The target is a HIT family protein from Erysipelothrix sp.

Target sequence: MCIFCKIINKELDSETVYEDKDVIAIMDLNPLTKGHTLVIPKVHYKNILDTPPEVLKKVMVVAQKLAIQYMDTLKMEGFNLVVNNNSVAQQAVDHLHVHIIPRYNKDEINYLSKAK

Starting binder, a 73-residue minibinder: RSEPYKEMLEIASETEDPEEVREAFREFVREARESPEVTEDDVRAAVIHLFYKGGATREEAKRAYEEALEAIR

Computed backbone of the complex, before any changes:
């Protein structure tokens, strides 16, 4: 059982930002920027390659709603949506998760995401 | 996360009824006025539920955020 499945089953604690029957969103423990959020389907799929389109839609709608609200409340000036697929692309946990990485003027982050 | 936020989250995460989400948010704000542990981060997270499952428009969610933030000051 992966770490995200343990969080979903409430076996591990997390900073939960949003949850419904299909999706959970949590704060990244090692944030690249203020507000770095992970959007995660509750059903375990490894990454985008094996995730059903209907699940991808639900995950992406949550990510969109979070990003829209973050524009207003975190005062971020932009954001990256990142999905790492397979270890060569730095996927560290084998459970689909979409990174929302808020961006701020002069945050000096190289675009190459270090999200894992 | 504060206890008022955790209580709201439990209701909002399990219901498909937008009115129940809106009522949970109102109760959250009411409790937040008297709970010094409630943070801006809690308010932000609560409003996300209102914005998506509660059916609020972007402008309504923005206003709700500002009003709830005033309530905890």
């Amino acid at each position: 059982m992966c770490i995200f499945c343990k969080i979903i089953n409430k076996e591990l604690d997390s900073e939960t930002v949003y949850e419904d029957k299909d999706v959970i969103a949590i704060m990244d423990l090692n944030p690249l920027t203020k507000g770095h959020t992970l959007v995660i389907p509750k059903v375990h799929y490894k990454n985008i390659l094996d995730t059903p389109p209907e699940v991808l839609k639900k995950v992406m709608v949550v990510a969109q709603k979070l990003a829209i609200q973050y524009m207003d409340t975190l005062k971020m000036e932009g954001f990256n949506l990142v999905v790492n697929n397979n270890s060569v692309a730095q996927q560290a946990v084998d459970h689909l998760h979409v990174h929302i990485i808020p961006r701020y003027n002069k945050d000096e982050i190289n675009y190459l995401s270090k999200a894992k | 996360r504060s206890e008022p936020y955790k209580e709201m989250l439990e209701i909002a995460s399990e219901t498909e009824d937008p009115e129940e989400v809106r009522e949970a948010f109102r109760e959250f704000v009411r409790e937040a006025r008297e709970s010094p542990e409630v943070t801006e981060d809690d308010v932000r997270a609560a409003v996300i539920h209102l914005f998506y499952k509660g059916g609020a428009t972007r402008e309504e969610a923005k206003r709700a955020y500002e009003e709830a933030l005033e309530a905890i000051r």

All structures and binding outcomes described here come from computational prediction, and none has been measured.

## Step 1: L9P, Y52R, Y65F

Against the target, the L9P, Y52R, Y65F form is predicted to perform far worse than its parent, the starting design. No reliable bound structure emerges. In the parent, L9 rests against target T16, Y52 covers target Y18, V61, V62 and K65, and the binder's Y65 meets target T73. Proline may disrupt helix 1, and arginine brings charge to a largely nonpolar patch, but these effects cannot be separated.

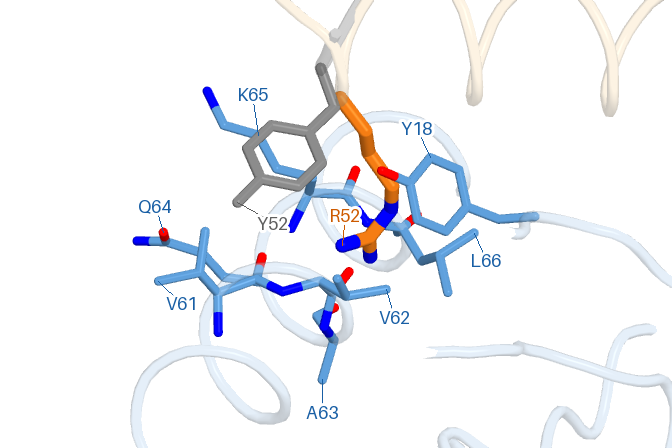
Y52R overlaid on the parent's pose near target Y18, V61, V62 and K65, with the old side chain gray, the new one orange and target residues blue. Throughout, dashed lines are the polar contacts of just the one model drawn; only those that persist from model to model count as bonds in the text.

## Step 2: R1I

When it comes to R1I, predicted binding gets much worse, and the binder has no dependable placement. R1, in the N-terminal loop, forms a salt bridge with target E15 in the parent. Isoleucine gives that up, and its short, branched side chain may be unable to reach a substitute contact.

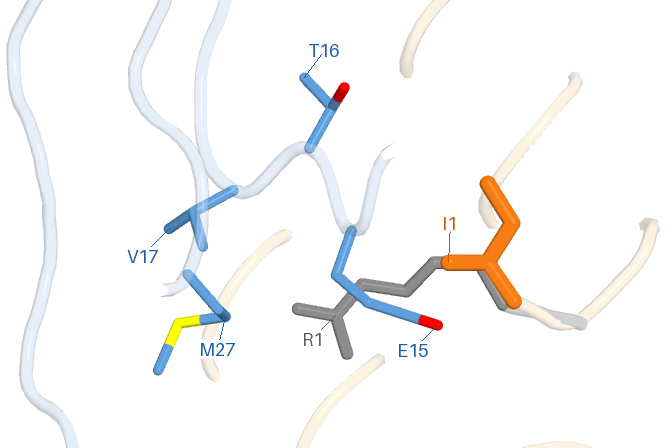
R1I overlaid on the parent's pose near target E15, T16 and V17.

## Step 3: H49I, F51S, Y65H

For the binder carrying H49I, F51S and Y65H, modelled association is strongly disfavored relative to the parent, with no trustworthy complex. Two helix 3 rings disappear: H49, which lies against target Y18 and E19, and F51, which lies against target K65 and I68. Lost packing is a plausible cause, although the change beside target T73 could also contribute.

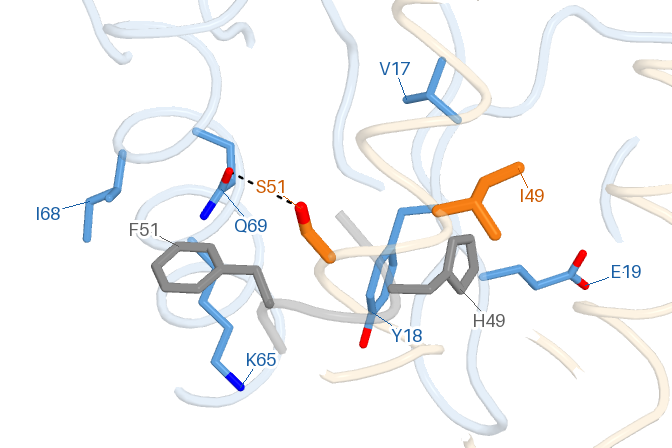
F51S and H49I with target Y18, E19, K65 and I68.

## Step 4: H49P

H49P is a large predicted regression from the parent, and its bound position is uncertain. Proline removes the ring that meets target Y18 and E19. It also lacks the backbone NH that a helix needs, so it may distort helix 3, which supplies much of the interface.

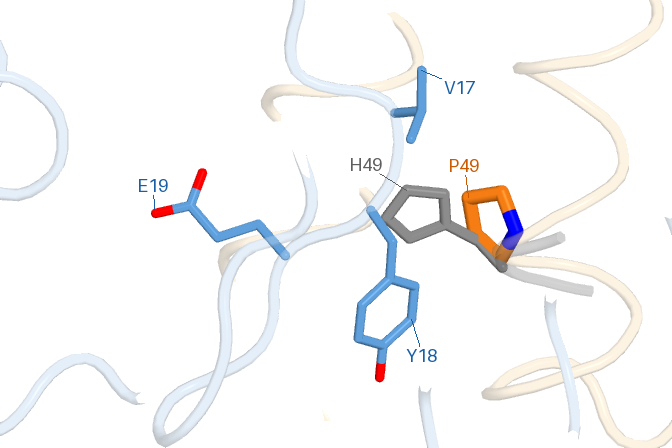
H49P beside target V17, Y18 and E19.

## Step 5: L9F, F51M, R58P

With L9F, F51M and R58P, expected affinity is severely compromised, and no clear binding mode remains. In the parent, R58 on helix 4 leans on target I68 and pairs with target D72. Proline can form no such salt bridge and may strain the helix. The other mutations alter residues facing target T16, K65 and I68, so the cause stays open.

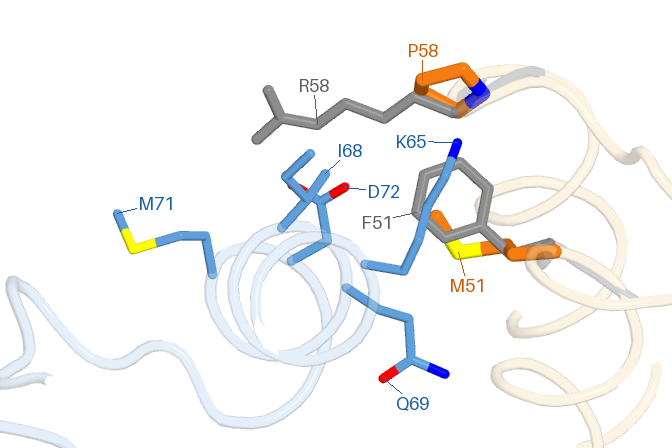
R58P and F51M overlaid on the parent's pose near target K65, I68 and D72.

## Step 6: E31R

The E31R form is predicted to perform about on a par with the parent. Neither side chain at this helix 2 position makes lasting contact with the target, which probably explains why a charge reversal matters so little. The starting design remains the parent.

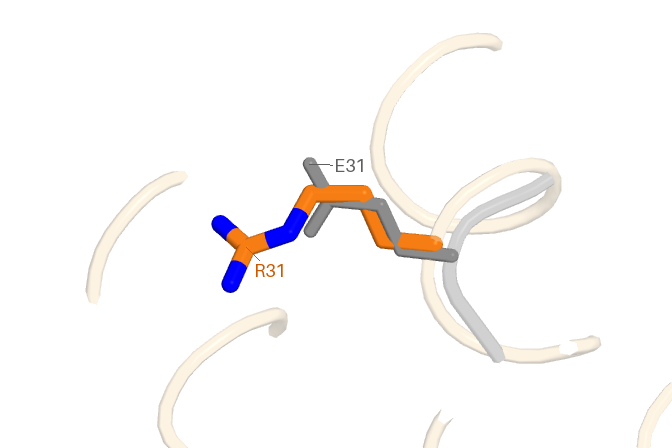
E31R, with no target residue near enough to be drawn.

## Step 7: R1M, F51Y, K53R, Y65W

With R1M, F51Y, K53R and Y65W, predicted binding gets better, and all four are carried forward. M1 trades the salt bridge for packing against target E15 and T16, plus a hydrogen bond from its own backbone to E15. A charge is thus dispensable here, and flexible methionine may fit where isoleucine does not.

Y51 keeps an aromatic ring against target K65 and I68, and W65 offers a larger ring to target T73. R53 touches target Y18 but loses the salt bridge to target D20. No single mutation can be credited with the gain.

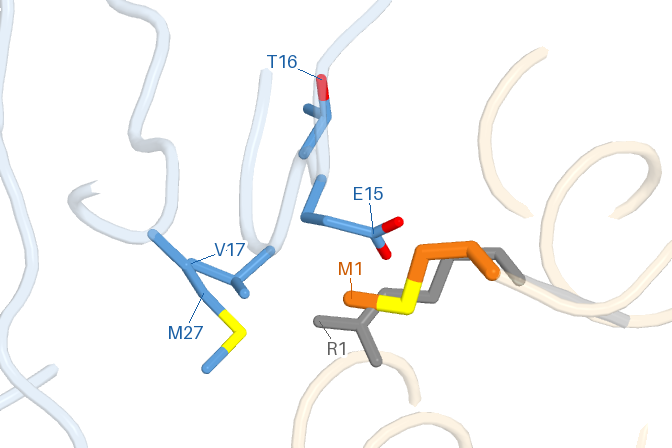
R1M beside target E15, T16 and V17.

## Step 8: Y52I

For the binder carrying Y52I, modelled association is favored over the parent. On helix 3, isoleucine keeps the contacts with target Y18 and K65 while giving up those with V61 and V62. A compact nonpolar side chain may let the helix settle more comfortably, so touching more residues is not necessarily better. This variant becomes the parent.

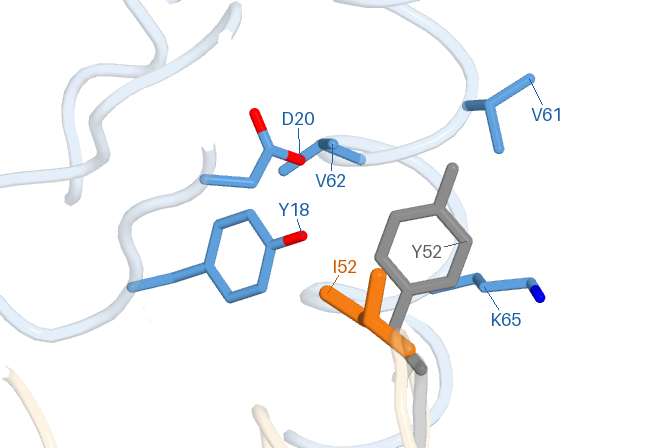
Y52I with target Y18, V61, V62 and K65.

## Step 9: Y5F, D41R, R53N, K62E

The combination Y5F, D41R, R53N and K62E marks a steep predicted decline, leaving no credible complex. Y5F removes the hydroxyl that hydrogen-bonds to the target backbone, and R53N shortens a side chain resting on target Y18. K62E puts an acid near target D72, which the lysine only grazes, while D41 has no stable contact to lose. Several of these changes could be responsible.

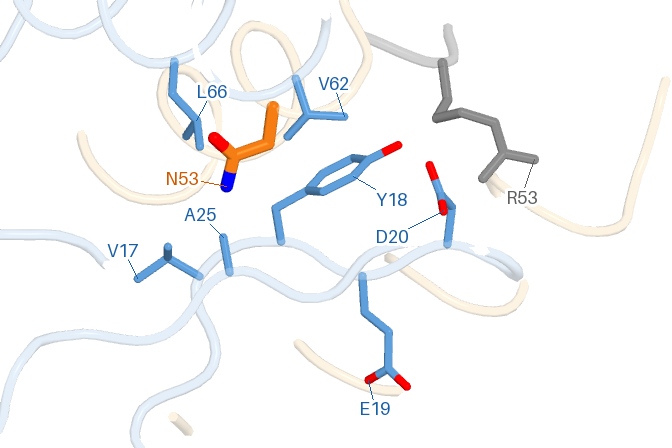
R53N overlaid on the parent's pose near target Y18, E19 and D20.

## Step 10: E40W

For E40W, expected affinity is sharply reduced. E40, on helix 3, only brushes target T73, and tryptophan finds no lasting partner. The binder shifts, R44 loses its hydrogen bonds to target T73, and M1 no longer rests against target E15. A bulky residue at the rim seems able to unsettle contacts well beyond its own position.

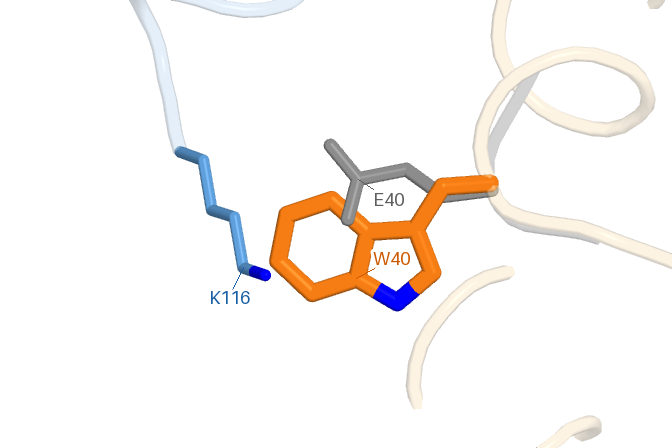
E40W near target K116, with the parent overlaid on the new pose.

## Step 11: R44K, A45R, I48L

Against the target, the R44K, A45R, I48L form is predicted to do far worse than the parent. K44 still touches target T73 and bonds to target Q69 through its own backbone, but the hydrogen bonds to T73 and the packing with target Y70 and L74 are gone. L48 exchanges target Y70 for V17.

R45 gains a salt bridge with target E15, while M1 loses its packing there, and S13 gains a backbone hydrogen bond with target K21. The new polar contacts apparently fail to offset the losses.

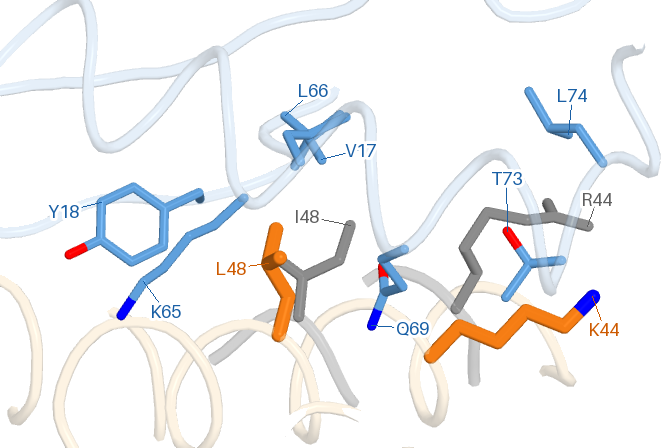
I48L and R44K with target Y18, L66, Q69, T73 and L74.

## Step 12: Y51H

When Y51H is introduced, computed binding gets much worse. Tyrosine spans target K65, I68 and Q69, whereas histidine contacts only Q69, to which it forms a hydrogen bond. This helical surface appears to value coverage by a large, mostly nonpolar ring over an added polar bond.

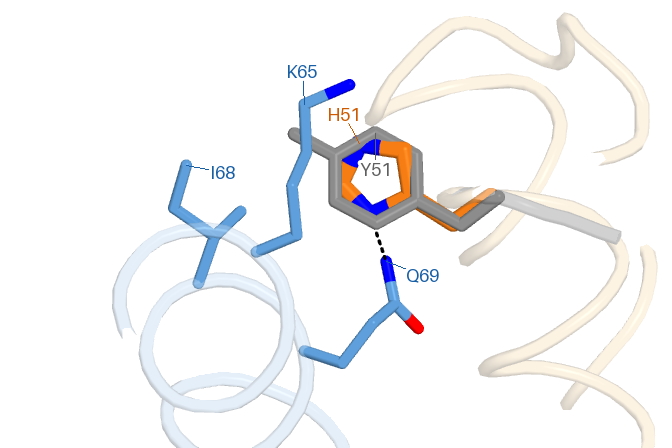
Y51H beside target K65, I68 and Q69.

## Step 13: A45V, Y51A, I52L

For the binder carrying A45V, Y51A and I52L, predicted association is heavily disfavored, and the placement becomes unreliable. Alanine removes the ring at 51, so a loss agrees with step 12. However, valine also adds bulk opposite target V17, and leucine reshapes the side chain facing target Y18 and K65, so neither can be cleared.

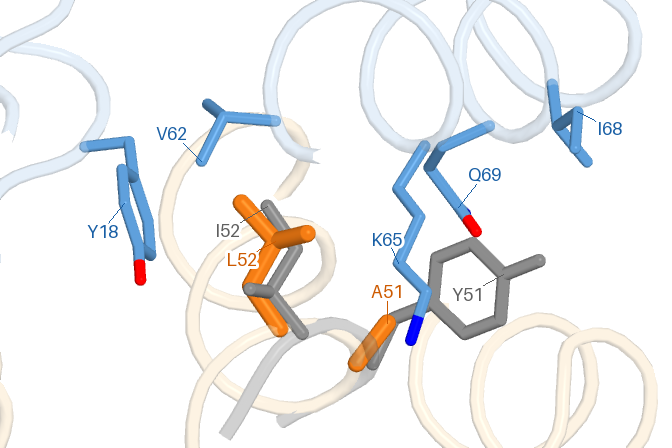
I52L and Y51A overlaid on the parent's pose near target Y18, K65, I68 and Q69.

## Step 14: M8F, S35D, R53K

Together, M8F, S35D and R53K give a predicted improvement on the parent, and all are kept. The restored K53 touches target D20 as well as Y18, though without its original salt bridge. Positions 8, in helix 1, and 35, in a loop, make no lasting target contact before or after, so any effect is probably through the binder's fold. Y5 loses its hydrogen bond to the backbone of target V17 but keeps the one to T16. The contacts do not establish where the gain comes from.

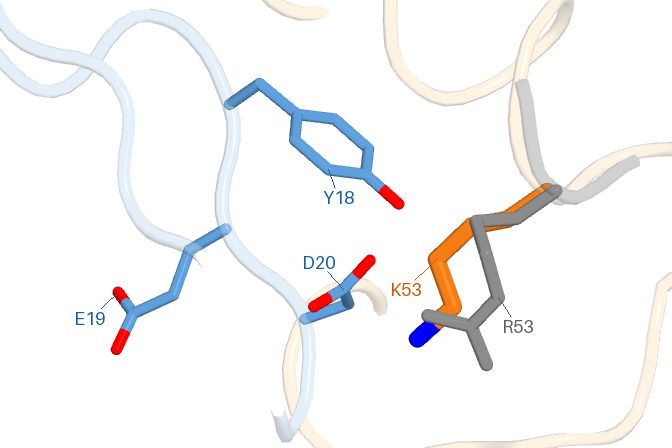
R53K with target Y18, E19 and D20.

## Step 15: R44Q

With R44Q, expected affinity is lower. Glutamine retains contact with target Y70 and T73 and a hydrogen bond to T73, but loses target L74 and the bond to the T73 backbone. M1 also loses its hydrogen bond to target E15. Arginine's reach and multiple donors seem to outweigh the cost of sitting near the like-charged target K34.

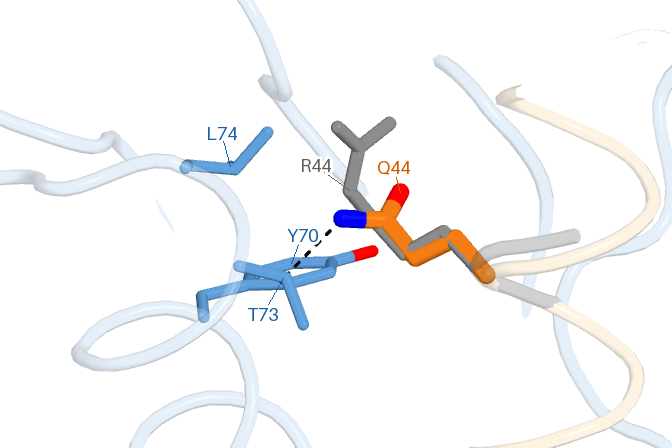
R44Q beside target Y70, T73 and L74.

## Step 16: S13I, R44Q, K62E

The S13I, R44Q, K62E form is predicted to fall far below the parent, with no convincing bound structure. Since R44Q alone costs less, the other mutations probably add to the damage. Isoleucine may crowd target E19, which the small S13 touches, and E62 may be repelled by target D72.

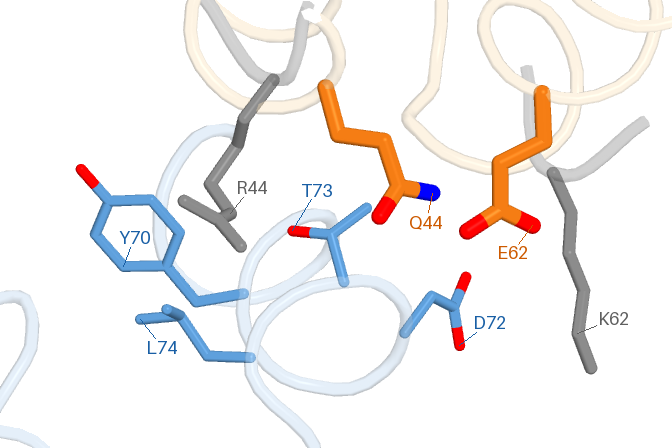
R44Q and K62E overlaid on the parent's pose near target Y70, D72, T73 and L74.

## Step 17: A12L

As for A12L, modelled binding gets much worse. A12, on helix 1, makes only glancing contact with target E19, and leucine holds no contact at all. Meanwhile, M1 loses its hold on target E15 and T16. The extra bulk may displace helix 1 and the loop before it.

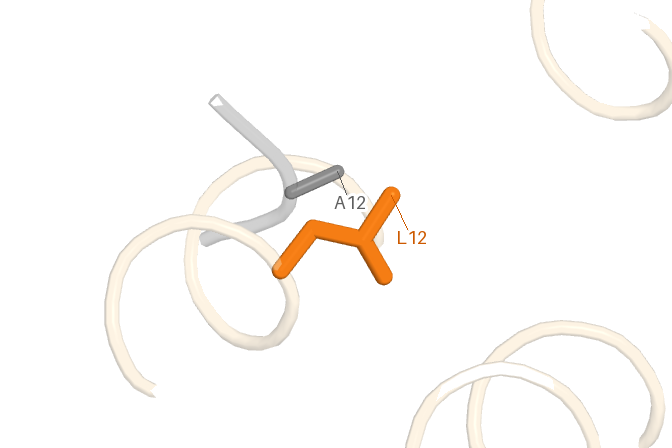
A12L, with no target residue near enough to be drawn.

## Step 18: E3R

For the binder carrying E3R, predicted association is roughly level with the parent, which is retained. Although position 3 lies between the contacting residues M1 and Y5, neither glutamate nor arginine engages the target consistently, so its charge seems to matter little.

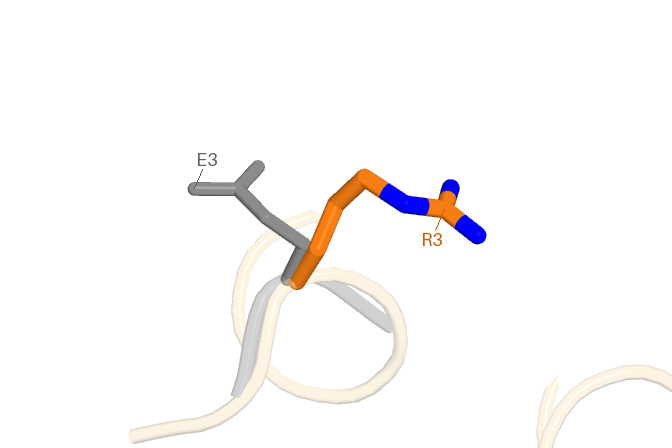
E3R, with no target residue in drawing range.

## Step 19: Y5F, S13P, H49L, K53R

The set Y5F, S13P, H49L and K53R is a large predicted regression and cannot be placed with confidence. F5 and L49 lack the groups with which Y5 and H49 hydrogen-bond to the backbone of target T16 and E19, respectively. Proline may also distort helix 1 beside target E19. R53 is tolerated in an earlier parent, making it a less likely cause.

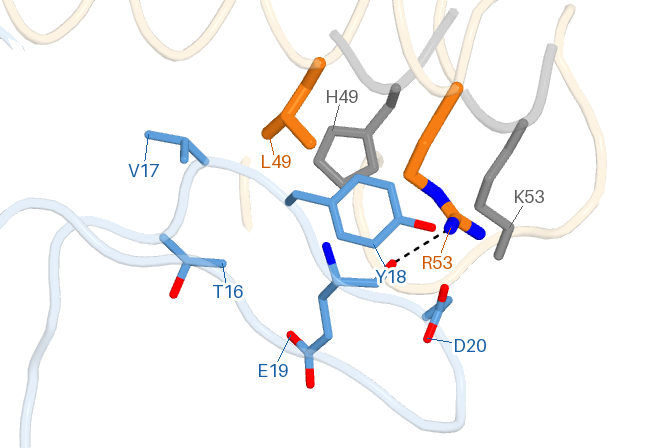
H49L and K53R overlaid on the parent's pose near target Y18, E19 and D20.

## What the target wants

The best design is that of step 14, which carries R1M, M8F, S35D, F51Y, Y52I and Y65W. It is predicted to bind far better than the starting design, with a confidently modelled interface.

Final sequence: MSEPYKEFLEIASETEDPEEVREAFREFVREAREDPEVTEDDVRAAVIHLYIKGGATREEAKRAWEEALEAIR

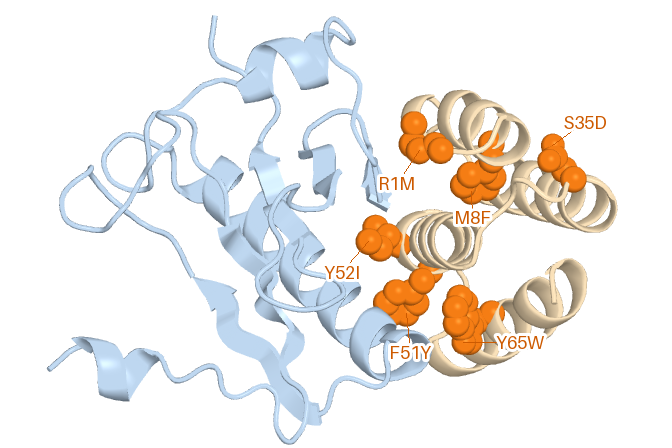
The final complex, with the target pale blue, the binder pale orange and side chains that differ from the start shown as orange spheres.

The predictions favor a binder that bridges two target surfaces, largely through its helix 3. Along the strand and loops from target E15 to D20, the preferred design offers flexible M1, small A45 and S13, nonpolar L9, and K53 beside D20, with Y5 and H49 hydrogen-bonding to the target backbone.

On the helix from target K65 to L74, the predictions favor a large aromatic ring at binder position 51 and arginine at 44, bonded to T73. Compact, nonpolar I48 and I52 link this helix to target Y18, while R58 pairs with target D72 and W65 rests on T73. Single mutations give the clearest evidence for positions 44, 51 and 52; many other preferences rest on contacts or grouped changes.

The predictions disfavor proline in the contacting helices, bulk at binder positions 12 and 40, isoleucine at 1, and exchanging broad packing for an isolated polar bond. Charge reversals at positions 3 and 31 make little predicted difference.